A nanobody against a SirA-like protein

The starting design was a 123-residue nanobody modelled against a SirA-like protein from Bacillota, with CDR2 lying along a target strand and CDR3 against a neighbouring helix.

Target: MPNILDARGRSCPEPVIITENAIKSNPNSSLKVLVDSYAAVENITRFVTKKGYNVNIEENNHEFTLNIKK

Starting nanobody: QVQLQESGGGLVQAGGSLRLSCAASERSFSSLILGWFRQAPGREREFLAQISPDGKVIYYAESVKDRTTISRDNAKNTVYLEMNNLNADDTGIYFCAAREDERFRLRGPFDYWGQGTQVTVSS

Co-folded model of the target and the binder:
Amino acid sequence: MPNILDARGRSCPEPVIITENAIKSNPNSSLKVLVDSYAAVENITRFVTKKGYNVNIEENNHEFTLNIKK
Amino acid sequence: QVQLQESGGGLVQAGGSLRLSCAASERSFSSLILGWFRQAPGREREFLAQISPDGKVIYYAESVKDRTTISRDNAKNTVYLEMNNLNADDTGIYFCAAREDERFRLRGPFDYWGQGTQVTVSS
């Protein structure tokens, strides 16, 4: 099962930091990150793509799921 | 100027699959965010999917995410849409679209549009 991280309600830069720590712990695992702002989506996406990851983004009721994997 | 040309439309049986292609004649293709939209008769144009220039970031509309795949081949200046398990509600004109990548964004108008290709799903 992929790790699921809930970063909803957290302010910058916390969602990126949580994502970074999860990636460092399991760099080849898939990761699901929950966020609730466009800024968090854009910041996490920019960070993980620079690290070589792919991102599928799903939106539901103004919340977002980032599906991150290599 | 970016010119976009869709192909692969036509008549499809319900339960079947759709595979569309969109070719661009512009050498700046690899720097563009590409997307697919559709418009059913009497309805507003509906976003389906978009893909980043390097293909690493993909965003799907919630209503189609389970049965839709967007992909791109920058060597061929082509973006693709595959959609499975078609039904009558998928009938419409399908449009390829592009916008310049100023940074990845989920929102923003698309600047360049293809002519559209008709897809008709019969039961």

Nothing was measured in the lab; structures and outcomes alike came from computational prediction. Numbering is sequential along each chain, and all mutations are in the nanobody.

The backbones of nanobody Lys56 and Ile58 paired with the target strand, while framework Lys65 formed a salt bridge with target Glu58. In CDR3, Leu106 covered a hydrophobic patch made of target Tyr38, Val41, Ile57 and Phe64.

The first trial, p.Arg103Glu, reversed the charge of a CDR3 residue with no steady target contact. Predicted binding was essentially unchanged. The glutamate only grazed target Arg46, probably too loosely to matter, and the mutation was dropped.

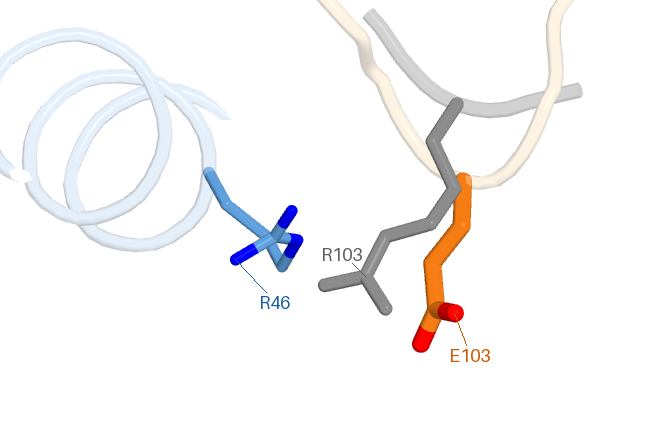
Position 103, p.Arg103Glu, near target Arg46, with the old side chain gray, the new one orange and target residues blue. Each close-up shows one of several predicted models, with close polar atoms joined by dashes; some don't hold up in repeat predictions, and the text doesn't count them.

Next, p.Leu106Val shortened the residue covering the hydrophobic patch. Predicted binding held about level. Valine kept target Tyr38 and Ile57 but lost Val41 and Phe64, suggesting that partial coverage sufficed. The starting sequence remained the working design.

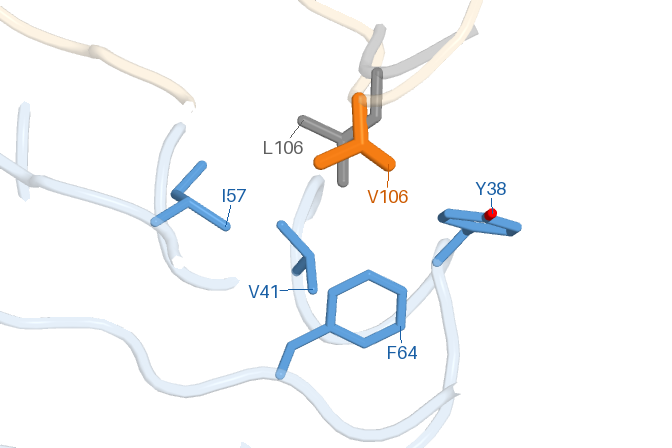
The p.Leu106Val site with target Tyr38, Val41, Ile57 and Phe64.

In p.Arg103Gly + p.Phe104Leu + p.Arg107Met, the free arginine changed alongside Phe104, which packed against target Ile57, and Arg107, which touched and hydrogen-bonded to target Tyr38. Predicted binding was much weaker. No reliable placement emerged; lost contacts or a floppier CDR3 might have been responsible.

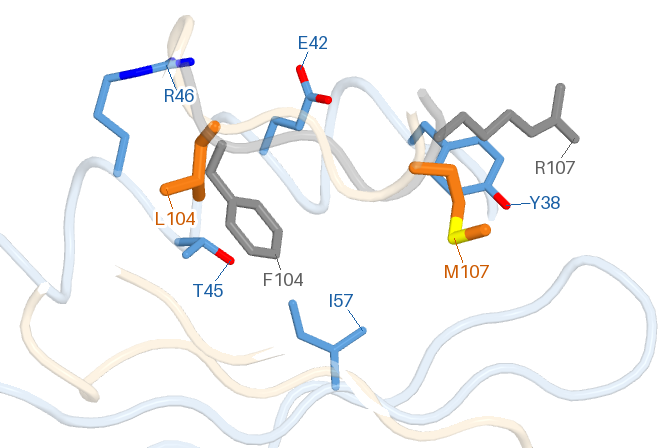
Mutations p.Phe104Leu + p.Arg107Met with target Tyr38, Glu42, Thr45, Arg46 and Ile57.

The CDR2 trial p.Lys56Thr + p.Ile58Leu + p.Tyr59Lys altered both strand-pairing residues and a tyrosine that rested on target Ile57 and hydrogen-bonded to target Glu59. The result was far weaker predicted binding, with an uncertain pose. Although the pairing used backbone atoms, side chains may have helped hold it in register.

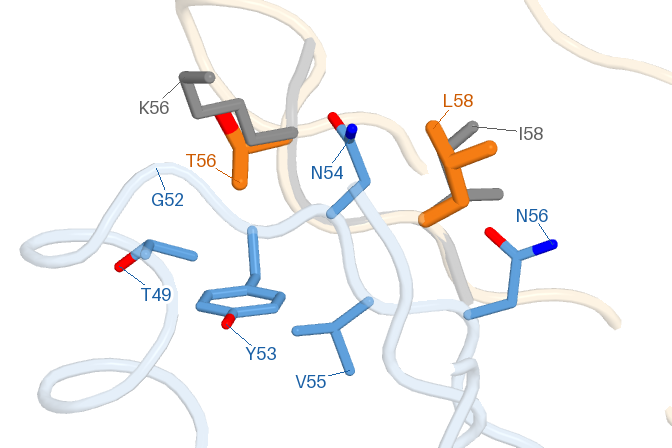
Mutations p.Lys56Thr + p.Ile58Leu superposed on the earlier pose, near target Thr49 and Gly52 through Asn56.

With p.Tyr59Gly + p.Phe104Trp + p.Arg107Lys, two rings on target Ile57 changed, as did the arginine on target Tyr38. Predicted binding came out weaker. The complex could not be modelled reliably; removing the tyrosine ring was one plausible cause among three.

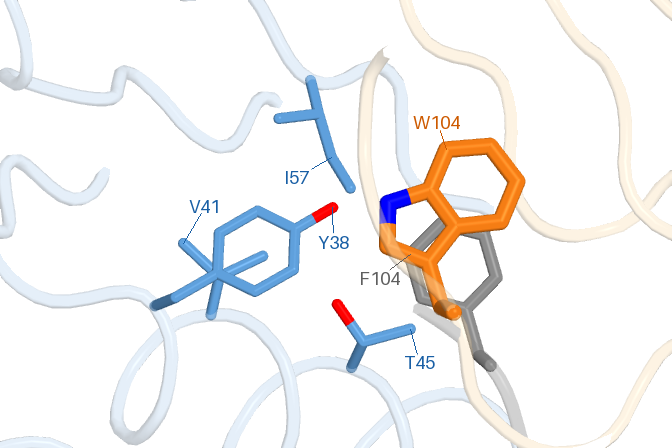
The p.Phe104Trp site with target Tyr38, Val41, Thr45 and Ile57.

The pair p.Lys56Ile + p.Phe104Tyr changed the lysine whose backbone bonded to target Val55 and added a hydroxyl to the ring on target Ile57. Predicted binding weakened sharply. Without a trustworthy pose, neither mutation could be singled out.

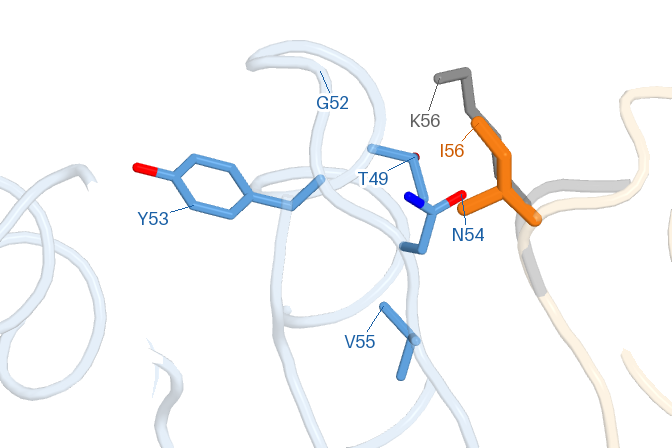
Mutation p.Lys56Ile superposed on the earlier pose, near target Thr49 and Gly52 through Val55.

Then p.Gly55Trp + p.Ile58Phe + p.Arg103Lys changed two residues without steady contacts, plus Ile58, whose backbone paired with target Val55 and Ile57. Predicted binding was weaker and the placement doubtful. Two new rings may have distorted CDR2.

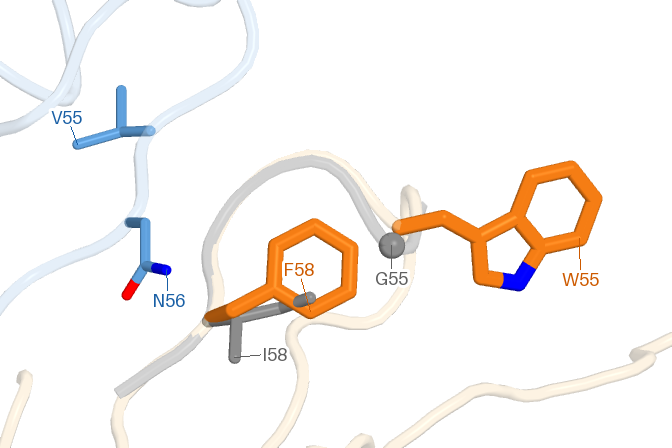
Mutations p.Gly55Trp + p.Ile58Phe with target Val55 and Asn56.

The trial p.Lys56Arg + p.Ile58Thr replaced the two residues that gripped the target strand through their backbones. Predicted binding was stronger, and this became the working design. The pairing survived, while Arg56 packed against target Thr49, Gly52 and Asn54, hydrogen-bonding to Asn54 and the Gly52 backbone. Thr58 hydrogen-bonded to target Asn56, against which nanobody Tyr60 now rested. Polar side chains probably suited this polar strand edge, though their separate contributions were unknown.

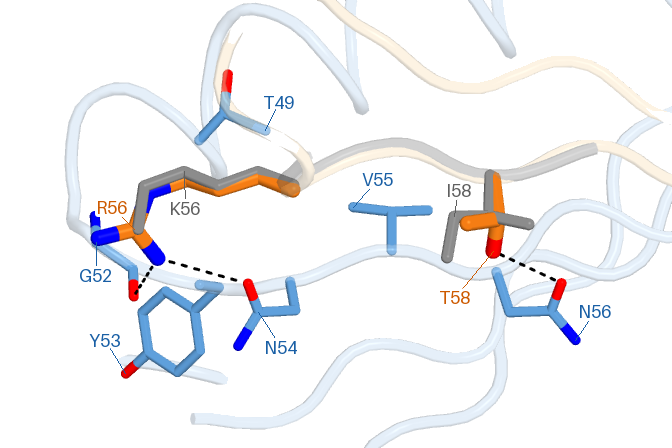
Mutations p.Lys56Arg + p.Ile58Thr with target Thr49 and Gly52 through Asn56.

On that background, p.Asp54Asn + p.Arg103Glu changed a CDR2 aspartate without steady contacts and an arginine now near the like-charged target Arg46. Predicted binding scarcely moved. Neither replacement engaged the target, so any repulsion relieved was probably minor, and neither was kept.

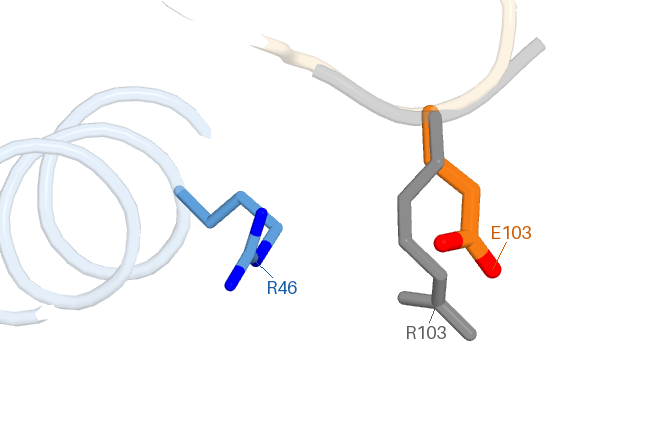
The p.Arg103Glu site with target Arg46.

The single mutation p.Arg56Tyr exchanged the arginine contacting target Thr49, Gly52 and Asn54 for an aromatic ring. Much weaker predicted binding followed, with no dependable pose. Since lysine had been tolerated, this site probably favored a long, flexible, positive side chain.

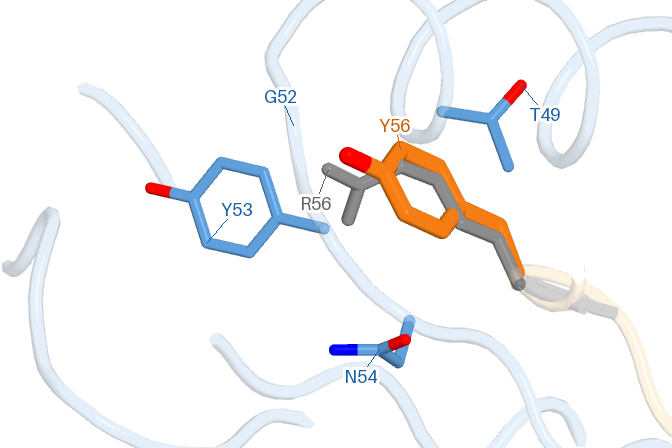
The p.Arg56Tyr site with target Thr49, Gly52, Tyr53 and Asn54.

In CDR3, p.Gly108Ala added a methyl group to a residue with no steady target contact. Predicted binding grew stronger, and the alanine joined the working design. It made no steady contact either, but nanobody Phe104 shifted from target Glu42 and Thr45 to Ile57, and Leu106 lost a backbone hydrogen bond to Glu42. The contacts did not explain the gain; alanine may have stiffened the loop.

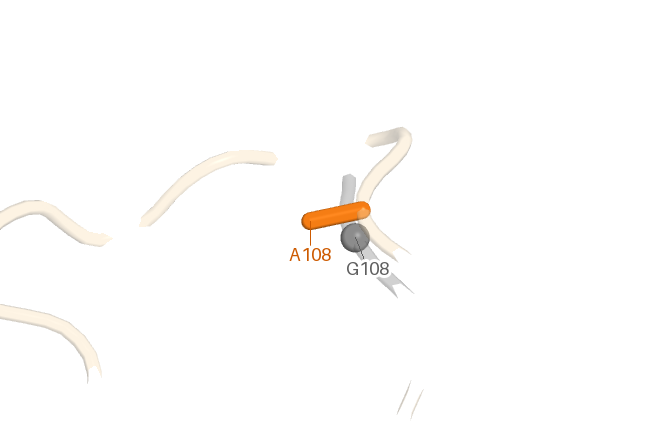
The p.Gly108Ala site, with no target residue close enough to draw.

The trial p.Arg103Val + p.Leu106Gln replaced an arginine now salt-bridged to target Glu42 and the leucine on the hydrophobic patch. Predicted binding was far weaker. Val103 merely packed against Glu42, Gln106 retained only target Tyr38, and framework contacts with target Glu58 and Asn60 disappeared. A polar amide likely suited the patch poorly, though the lost salt bridge could also have mattered.

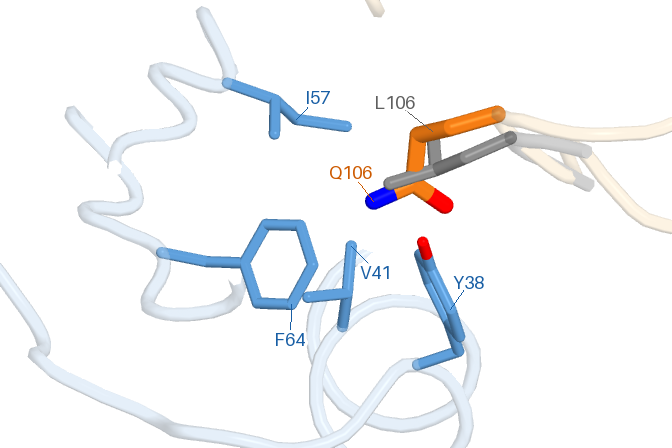
The p.Leu106Gln site with target Tyr38, Val41, Ile57 and Phe64.

Next came p.Leu32Ser + p.Arg103Glu + p.Arg105Thr, changing a CDR1 leucine without steady contacts, the arginine bridging to target Glu42, and another that only brushed it. Predicted binding weakened. Glu103 formed a salt bridge with target Arg46, while Ser32 stayed clear and Thr105 still grazed Glu42. Because Glu103 had been harmless in earlier backgrounds, the other mutations may have disturbed loop support.

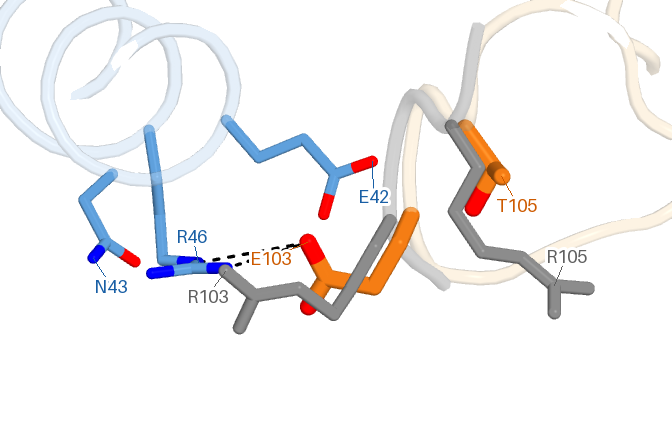
Mutations p.Arg103Glu + p.Arg105Thr with target Glu42, Asn43 and Arg46.

The same two arginines beside target Glu42 changed in p.Arg103Asn + p.Arg105Pro. Predicted binding was again weaker. Asn103 hydrogen-bonded to target Arg46 and Pro105 hardly reached Glu42. Losing positive charge near that glutamate, or constraining the backbone with proline, could have been the cost.

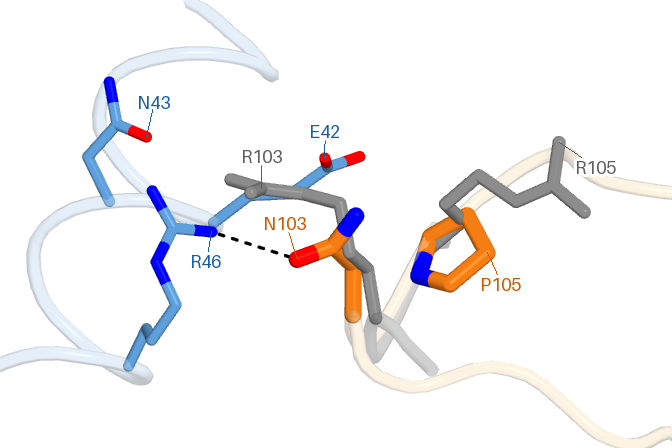
Mutations p.Arg103Asn + p.Arg105Pro with target Glu42, Asn43 and Arg46.

The trial p.Phe104Lys + p.Leu106Val + p.Arg107Phe changed the ring on target Ile57, the leucine on the patch, and the arginine that touched target Tyr38 and now bridged to target Glu59. Predicted binding was stronger, so all three entered the working design. Phe107 covered target Tyr38, Val41, Glu42 and Phe64, and Val106 packed against target Val41, Glu42, Thr45 and Ile57; both backbones hydrogen-bonded to Glu42. Lys104 only skimmed the helix. Nanobody Tyr60 gained backbone bonds to target Ile57 and Glu59, although nanobody Arg56 and Val57 lost some packing. Valine alone had been neutral earlier, so the gain probably reflected joint repacking and longer strand pairing.

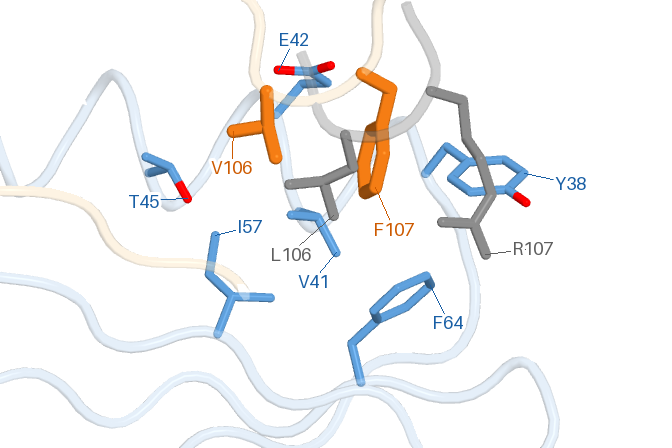
Mutations p.Leu106Val + p.Arg107Phe, with the two designs superposed, beside target Tyr38, Val41, Glu42, Thr45, Ile57 and Phe64.

With p.Val57Tyr + p.Arg105Ala + p.Phe107Val, the valine against target Thr45 grew, an arginine grazing target Glu42 and Arg46 shrank, and the ring on the patch was removed. Predicted binding became much weaker, with no credible pose. Crowding at the helix or uncovering the patch might have explained it.

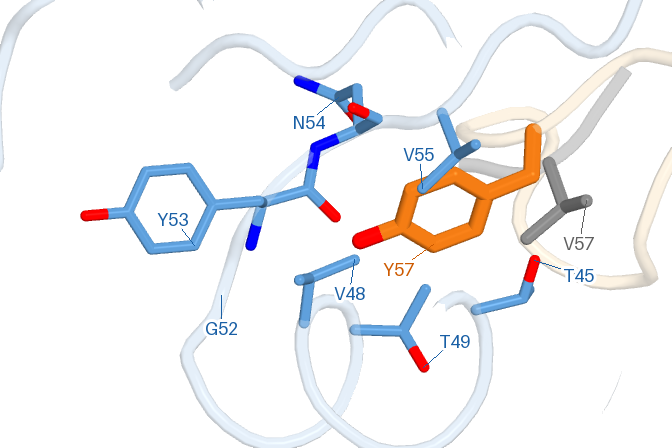
Mutation p.Val57Tyr superposed on the earlier pose, near target Thr45, Val48, Thr49 and Gly52 through Val55.

The best design overall carried p.Lys56Arg + p.Ile58Thr + p.Phe104Lys + p.Leu106Val + p.Arg107Phe + p.Gly108Ala. Its interface was confidently modelled, and its predicted binding was far stronger than at the start.

Final nanobody: QVQLQESGGGLVQAGGSLRLSCAASERSFSSLILGWFRQAPGREREFLAQISPDGRVTYYAESVKDRTTISRDNAKNTVYLEMNNLNADDTGIYFCAAREDERKRVFAPFDYWGQGTQVTVSS

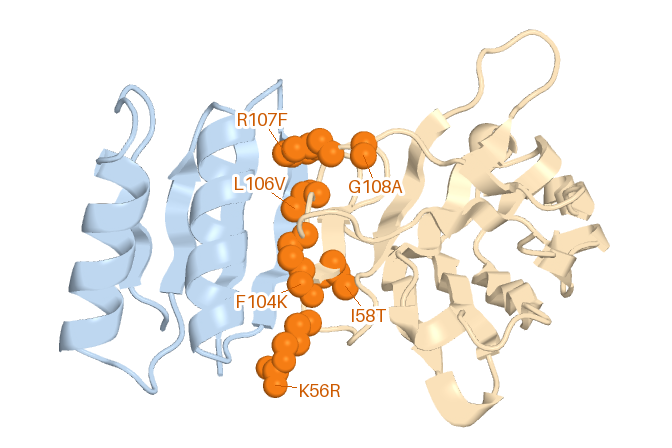
The final complex, with the target pale blue, the nanobody pale orange and side chains differing from the start as orange spheres.

The predictions favored a binder pairing its backbone at positions 56, 58 and 60 with target Val55, Ile57 and Glu59. Arginine at 56 and threonine at 58 added polar bonds, supported by Val57 against the helix and Tyr59 on target Ile57 and Phe64. The hydrophobic patch was best served by valine at binder position 106 with phenylalanine at 107, their backbones bonding to target Glu42, followed by alanine at 108. The predictions argued against tyrosine at 56 and, less certainly because the mutations came in groups, against a polar residue at 106, bulky additions to CDR2, or removing the arginines at 103 and 105 together.